# Antibody recognition of a nucleotidyltransferase domain protein

The target is a nucleotidyltransferase domain protein from the Terrabacteria group.

Target sequence: MKGGVFMVYSISDLKNLIIPIIKKYKAENAILFGSHARNQATSDSDIDLIVIGGNTFDPTDIFAIAEDLYEQSGKKVDVYEINEINENTPLYFSIMKEGIRLE

Starting antibody Fv, numbered sequentially along each chain: VH: EVQLVESGAEVKKPGSSVKVSCKASGGSFSRLEISWVRQAPGQGLEWMGRILIFFRSTRYAQKFQGRVTITADESTSTAYMELSSLRSEDTAVYYCARDERTTESSYMDYWGQGTTVTVSS VL: QSALTQPASVSGSLGQSVTISCTGTSSDVGNLKNVSWYQQHPGKAPNLMIYDTNRASGVSNRFSGSKSGNTASLTISGLQAEDEADYYCSSLTSNLQWVFGGGTKLTVL

In silico complex, binder last:
């Protein structure tokens, strides 16, 4: 995963990476947003992710999710829990327009 | 353009539950925000709650918290509202409506035809 | 108590204008930035007429919305018989709760 290896993940690759990790922590789903969701990612782009946790999810596990994703991808992953997203903000409208729900 | 078609009229006994459906067509169902609004006979409109389908996130009016459950089934493009512990005061027409929100405006632009729920002993 | 107050009824003659007010009565409503107006004929679902100060698609230019301070207003000019209906204002509160005014019955004389 280093040195000349693939540096920009496809949406399919991201699904295969992310879904097992969020399920390990009992999250129900996730939403990809930002440059990867817009198909504008470069090798320097972070992965931007919202976790939809559900009833059995511990929200503090977003830190463990981010760490596991970094370990497996080599990219910084900004992980948010769905209740951190304030409605009617520019970010909210951006996600509603361009976000990709992984499941 | 979105169209919303609701389930048929219901007659229920006090203490039971009702589940009203709202089938959407047009647009992308996963991107819809659906509210439920009721109207008792001769009374005004009363918001009950809504679902943001993409986020699977709900909000309920405080009056209905604990009695109302709003869900969505994306495989059938259908939203549901379930109201439990029914009382005679719950007799009303129940509407589903599509919420639209921008940075400057919020409104409900498409409405179902309404479902009459009658609660009587 | 409702966060939005409307008169219970208004009336006007054919061809005249009427104005229906909608006043915020609590801090939860904020500054009424997100007021919308609905027309409801008997036995029918509500129909969006105005959002903020914009007309919904297909709505006659006889309908206009305005706001000043904590009061929004719906003005209907050139009254026609089909304008006889119930009219509701609505707003989304800062706590993301929808509230409706009590409704105004418009009678066309």
């Amino acid at each position: 995963m280093k040195g000349g290896v693939f540096m920009v993940y496809s949406i399919s690759d991201l699904k295969n990476l992310i879904i097992p990790i969020i399920k390990k922590y009992k999250a129900e789903n996730a939403i990809l947003f930002g440059s990867h969701a817009r198909n504008q990612a470069t090798s320097d782009s972070d992965i931007d992710l919202i976790v939809i946790g559900g009833n059995t999810f511990d929200p503090t596990d977003i830190f463990a999710i981010a760490e596991d994703l970094y370990e497996q991808s080599g990219k910084k992953v900004d992980v948010y829990e769905i209740n951190e997203i304030n409605e009617n903000t520019p970010l909210y409208f951006s996600i509603m327009k361009e976000g990709i729900r992984l499941e | 353009e979105v169209q919303l078609v609701e389930s048929g009229a219901e007659v229920k006994k006090p203490g039971s539950s009702v589940k009203v459906s709202c089938k959407a067509s047009g647009g992308s169902f996963s991107r819809l925000e659906i509210s439920w609004v009721r109207q008792a006979p001769g009374q005004g409109l009363e918001w009950m709650g809504r679902i943001l389908i993409f986020f699977r996130s709900t909000r309920y009016a405080q009056k209905f918290q604990g009695r109302v459950t709003i869900t969505a089934d994306e495989s059938t493009s259908t939203a549901y509202m379930e109201l439990s512990s029914l009382r005679s005061e719950d007799t009303a027409v129940y509407y589903c409506a599509r919420d639209e929100r921008t940075t400057e405006s919020s409104y409900m632009d498409y409405w179902g035809q309404g479902t009459t729920v009658t609660v009587s002993s | 108590q409702s966060a939005l107050t409307q008169p219970a009824s208004v009336s006007g003659s054919l061809g005249q204008s009427v104005t229906i007010s909608c006043t915020g009565t609590s801090s939860d409503v904020g500054n009424l930035k997100n007021v919308s107006w609905y027309q409801q004929h008997p036995g029918k679902a509500p129909n969006l007429m105005i959002y903020d100060t914009n007309r919904a698609s297909g709505v006659s230019n006889r309908f206009s919305g305005s706001k000043s301070g904590n009061t929004a207003s719906l003005t209907i000019s050139g009254l026609q018989a089909e304008d006889e209906a119930d009219y509701y204002c609505s707003s989304l509160t800062s706590n993301l709760q929808w509230v409706f005014g009590g409704g105004t019955k418009l009678t066309v004389l």

All structures, and every gain, loss or preservation of binding, are computed rather than measured.

1. The first mutant is VH R50→S/F54→M. In the starting design, the initial reference, R50 forms a salt bridge with target E87, while F54 lies against target I31, M96 and G99 through R101. Due to these mutations, the predicted interaction is undermined. Serine loses the bridge, and methionine gives up M96 and I100. Either loss could be responsible.

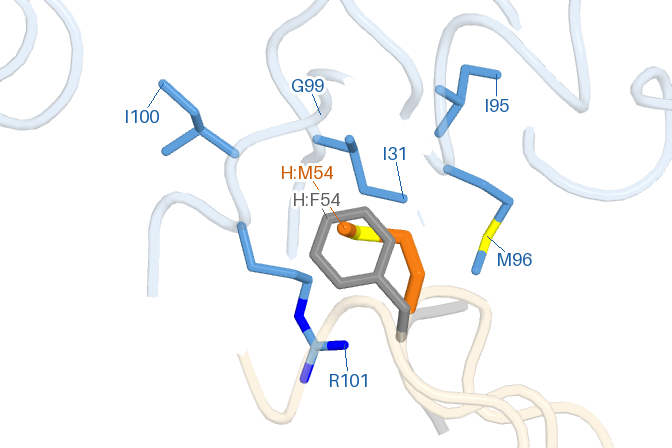
VH F54→M, with the old side chain gray, the new one orange, and target residues including I31, M96 and I100 blue. Here and below, any dashes link polar atoms that lie close in one sampled model; only those that persist from model to model count as bonds in the text.

2. VH R31→Y replaces an arginine that hydrogen-bonds to the target backbone at M96 and G99. The computed verdict is a large loss. Tyrosine keeps only the bond to G99, and VH I53 loses its backbone bond to target R101. A single hydroxyl probably cannot stand in for arginine's several donors.

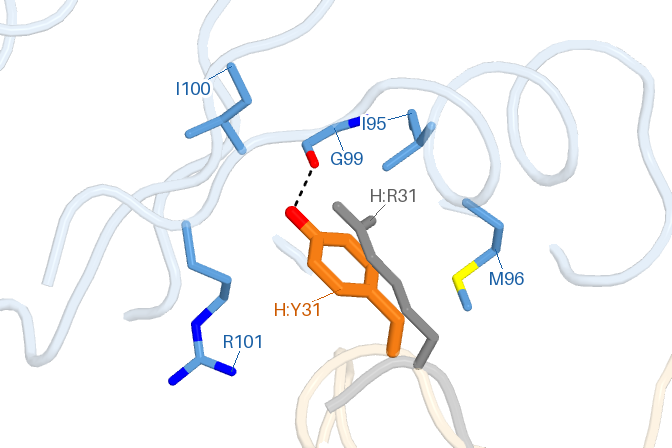
VH R31→Y beside target M96 and G99.

3. VH S30→T/L52→D/R101→Q alters a serine that grazes target R101, a leucine resting on target Y92, and an arginine bonded to target E87, N88 and Y92. With these mutations, the modelled antibody appears to bind less tightly. T30 remains peripheral, D52 hydrogen-bonds to Y92, and Q101 keeps only N88. Shifting the charge toward negative near the acidic E87 may be the cost.

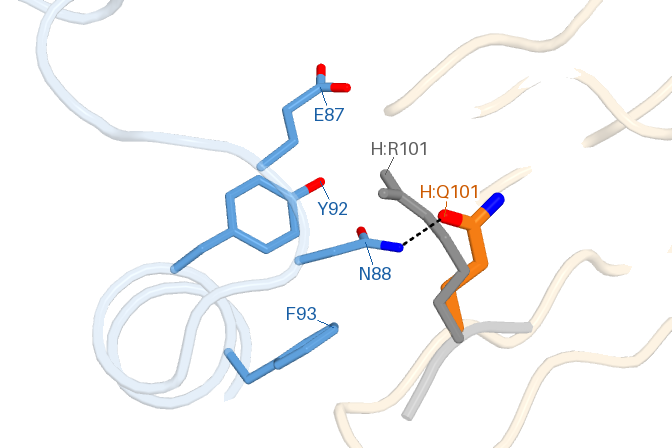
VH R101→Q beside target E87, N88 and Y92.

4. VH S30→D/R101→V/T102→Y changes the same serine and arginine, plus a threonine that brushes target F93. The combination is predicted to be detrimental. Y102 packs against F93 as VH T103 loses it, while D30 and V101 scarcely reach the target. The arginine's bonds seem to be surrendered for little net packing.

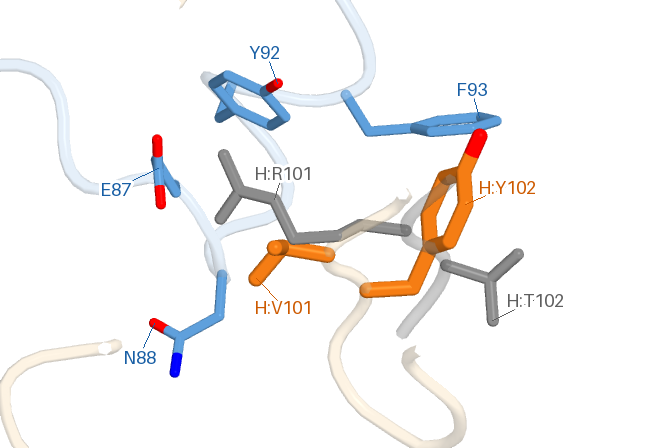
VH R101→V/T102→Y beside target E87, Y92 and F93.

5. VH L52→W enlarges the residue resting on target Y92. Due to this mutation, the predicted interaction is severely undermined. No reliable binding orientation emerges, so contacts cannot explain the result, although the indole may simply be too large.

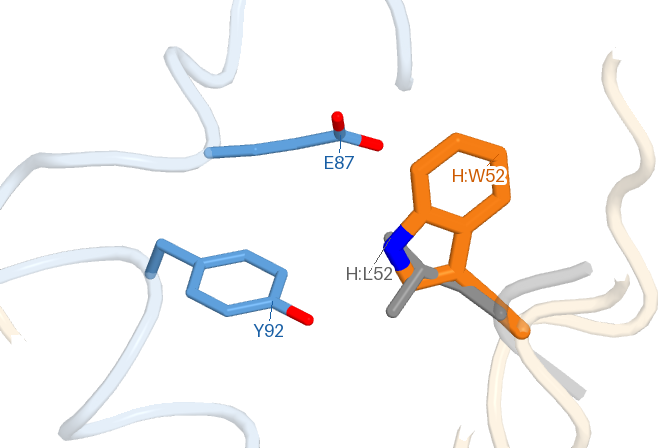
VH L52→W with target E87 and Y92.

6. VH T102→I replaces the threonine at the edge of target F93. The computed verdict is neutral, and the reference stands. Isoleucine also only skims the ring, and VH T103 loses its packing there, suggesting that neither contact contributes much.

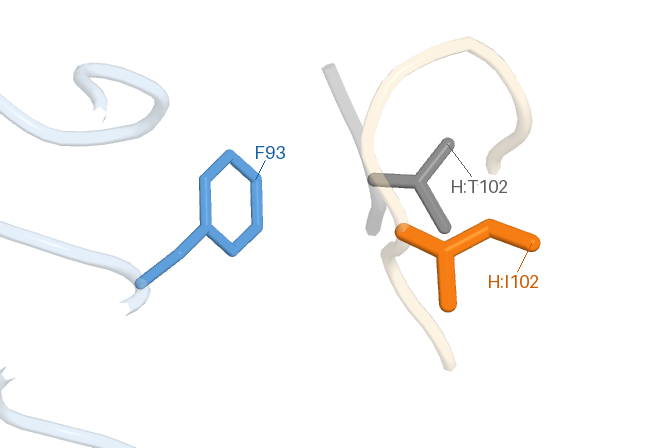
VH T102→I beside target F93.

7. VH L52→I/S57→K alters the leucine on target Y92 and a serine with no stable contact. With this pair, the modelled antibody appears to bind more tightly, and it becomes the reference. I52 touches target E87, Y92 and M96, and VH E33 gains a hydrogen bond to Y92. K57 forms a salt bridge with E87 as VH R50 and R101 lose theirs. Broader packing, a better placed charge, or both may account for the gain.

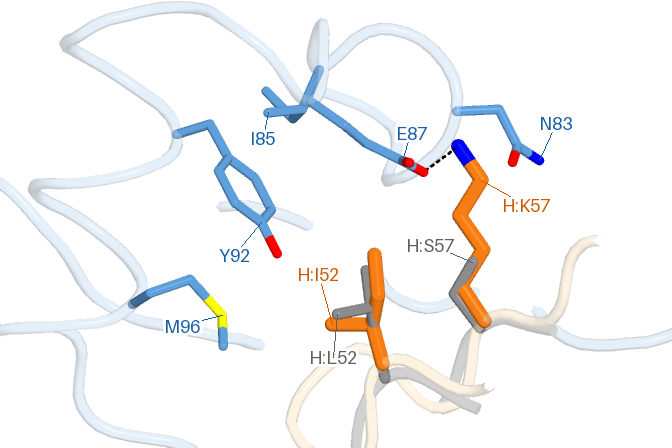
VH L52→I/S57→K beside target E87, Y92 and M96.

8. VH F55→I removes a ring nestled among target I31, I82, I85, Y92, I95 and M96. Applied to this reference, it is predicted to be neutral and is not retained. Isoleucine reaches only I82, while VH R101 regains its salt bridge with target E87. That may compensate, but the contacts do not readily explain such tolerance.

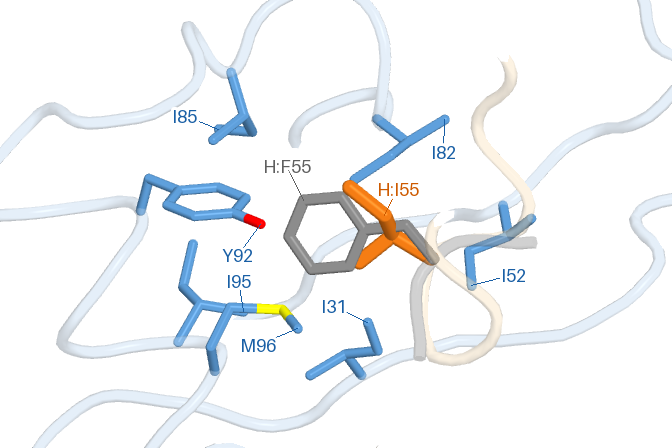
VH F55→I beside target I31, I82, Y92 and M96.

9. VH S30→E/R31→Q/F55→S changes the serine near target R101, the arginine bonded to the target backbone, and the ring in the hydrophobic patch. The computed verdict is a large loss. The antibody docks differently, with E30 and Q31 disengaged and S55 meeting target E84, I85 and N86. Removing polar and hydrophobic anchors together probably destabilizes the original orientation.

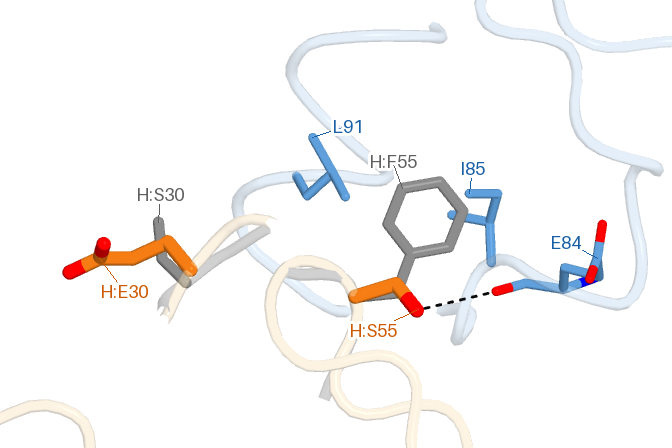
VH F55→S/S30→E with target E84, I85 and L91, the old binder laid onto the new pose.

10. VH I52→T shrinks the side chain touching target E87, Y92 and M96. The predicted interaction is undisturbed, and the reference keeps isoleucine. Threonine retains only M96, which suggests that the other contacts are dispensable for a β-branched residue here.

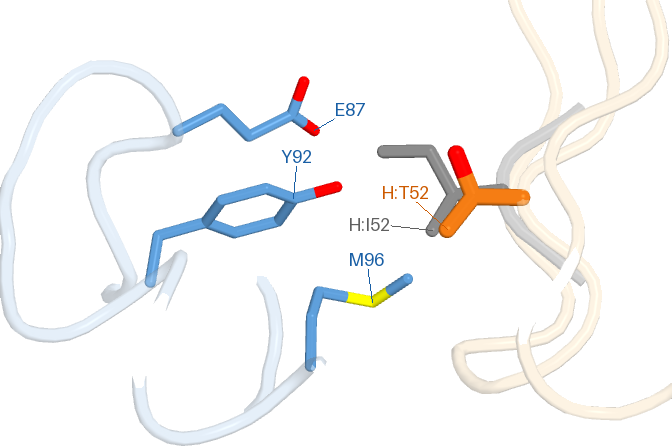
VH I52→T beside target E87, Y92 and M96.

11. VH R31→T shortens the residue bonded to the backbone of target M96 and G99. With threonine, the modelled antibody appears to bind less tightly. Both bonds vanish, leaving a glancing contact with M96. As with tyrosine, arginine's combination of reach and donors seems to be missed.

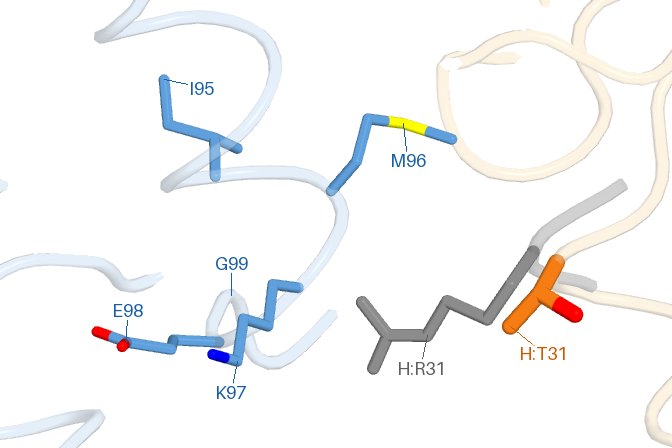
VH R31→T beside target M96 and G99.

12. VH R101→P replaces an arginine that now hydrogen-bonds to target Y92 and the E87 backbone and leans on target F93. The mutation is predicted to be beneficial and enters the reference. Proline keeps the F93 packing, and VH R50 recovers its salt bridge with E87. Proline may stiffen the loop while easing the crowding of positive charges around E87.

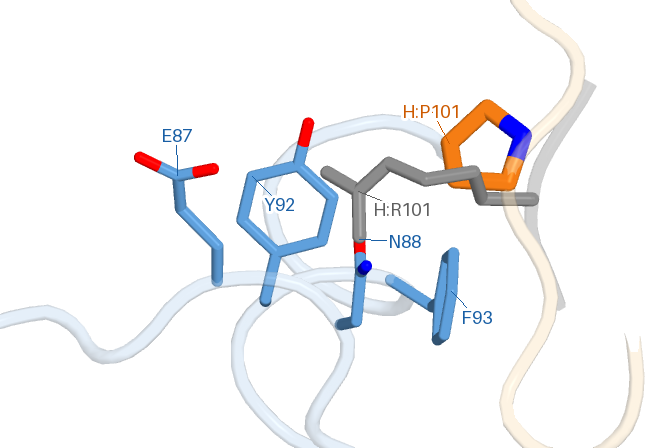
VH R101→P beside target E87, Y92 and F93.

13. VH F55→V/T103→V changes the ring in the hydrophobic patch and a threonine lying against target F93. Due to this pair, the predicted interaction is undermined. V55 touches only target I82, and V103 hardly meets F93. Reduced packing is a plausible cause, but isoleucine at 55 sheds the same contacts without penalty in mutant 8, so the blame is uncertain.

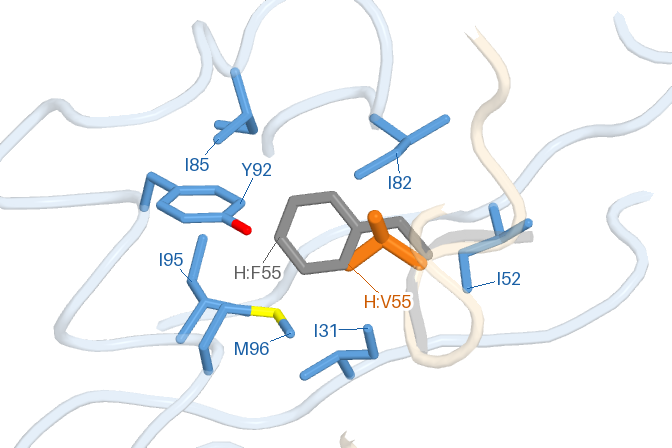
VH F55→V beside target I31, I82, Y92 and M96.

14. VH I52→V/F54→P comes with VL L96→G. I52 touches target E87, Y92 and M96, F54 covers the patch around target I31 and bonds through its backbone to target R101, and VL L96 rests on E87. The computed verdict is a large loss. The complex is too uncertain for contacts to be assigned. Proline, lacking both an aromatic ring and a backbone NH, is a suspect, though its effect is not isolated.

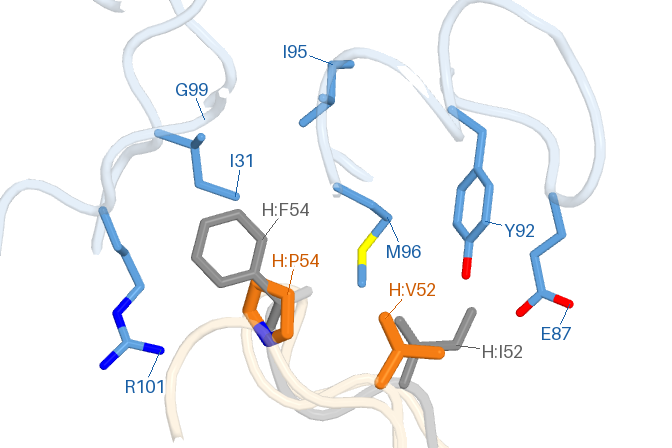
VH F54→P/I52→V with target I31, Y92, M96 and R101.

15. VH I52→V/F55→V/P101→A trims residues that together cover target Y92, F93, M96 and their surroundings. With these mutations, the modelled antibody appears to bind far less tightly. V52 and A101 make only faint contact, V55 keeps target I82 and M96, and VH E33 and R50 lose their polar links. Shrinking all three probably leaves the interface underfilled.

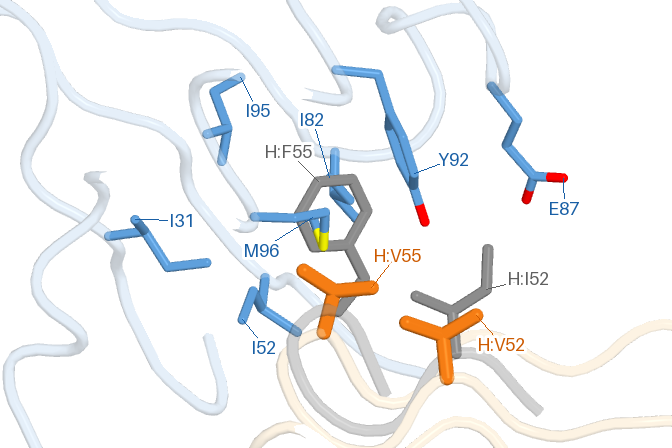
VH F55→V/I52→V beside target I82, Y92 and M96.

16. In VH I34→M/R50→K/S106→L, the isoleucine has no lasting target contact, the arginine pairs with target E87, and the serine grazes target N88. The combination is predicted to be beneficial and becomes the reference. L106 packs against target E87, N88 and F93, K50 keeps the salt bridge, and M34 stays out of contact. VH K57 trades its E87 bridge for a bond to the target I85 backbone. Leucine's added surface is a likely contributor, but the three effects cannot be separated.

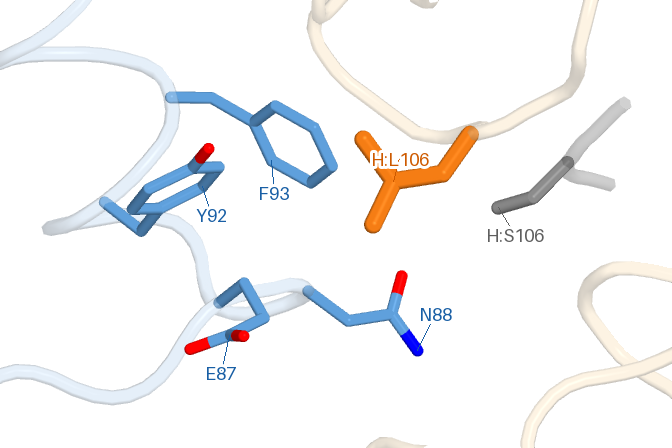
VH S106→L beside target E87, N88 and F93.

17. VH I52→L/F54→R/R56→G alters the isoleucine on target Y92 and M96, the ring beside target I31, and an arginine close to the like-charged target R101. Due to these mutations, the predicted interaction is severely undermined. L52 shifts to target E87, G56 makes no stable contact, and VH R31 loses its bond to target G99. R54 bonds to the target I95 backbone, but laying its charge against I31 and M96 may outweigh any relief of repulsion.

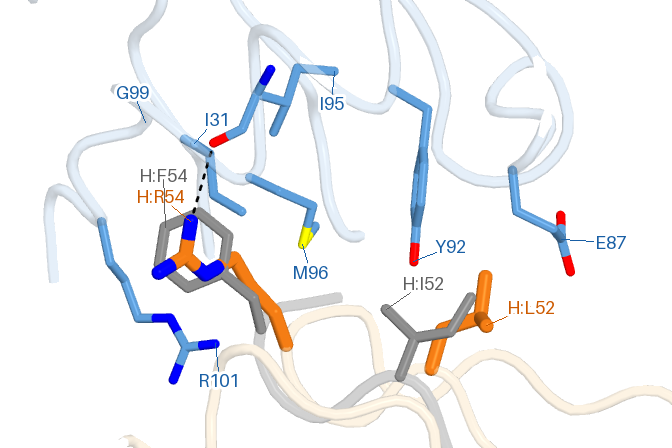
VH F54→R/I52→L beside target I31, E87, I95 and M96.

The best design is mutant 16, which carries VH I34→M/R50→K/L52→I/S57→K/R101→P/S106→L and is predicted to bind far better than the start.

Final sequence: VH: EVQLVESGAEVKKPGSSVKVSCKASGGSFSRLEMSWVRQAPGQGLEWMGKIIIFFRKTRYAQKFQGRVTITADESTSTAYMELSSLRSEDTAVYYCARDEPTTESLYMDYWGQGTTVTVSS VL: QSALTQPASVSGSLGQSVTISCTGTSSDVGNLKNVSWYQQHPGKAPNLMIYDTNRASGVSNRFSGSKSGNTASLTISGLQAEDEADYYCSSLTSNLQWVFGGGTKLTVL

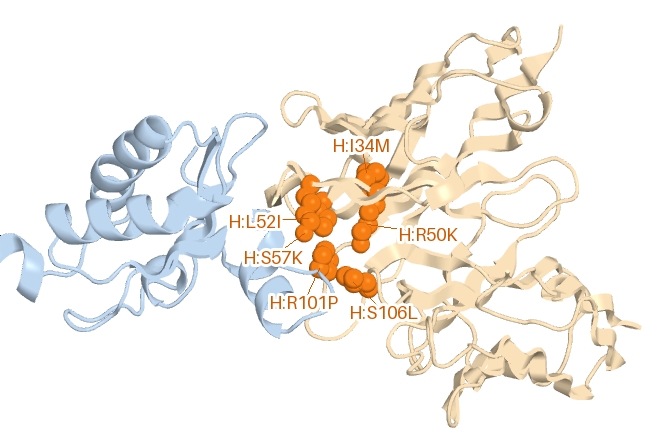
The final complex, with the target pale blue, the binder pale orange, and side chains that differ from the start as orange spheres.

The predictions favor a binder that covers the target's nonpolar surface around I31, Y92, F93 and M96. Phenylalanines at VH 54 and 55, a compact β-branched residue at 52, proline at 101 and leucine at 106 provide that cover. Threonine at 52 and isoleucine at 55 are each tolerated, and the evidence for F54 and L106 comes only from combined mutations.

Around this core, they favor arginine at VH 31 for the target backbone at M96 and G99, and positive partners for target E87, here VH K50 and R59. VH E33 bonds to target Y92, VH E74 pairs with target R101, and VL N34, L92 and L96 border the target's N86 to N88 loop. They argue against replacing VH R31, placing a bulky ring at VH 52 or trimming several packing residues at once, and, less certainly, against proline or a charge at VH 54.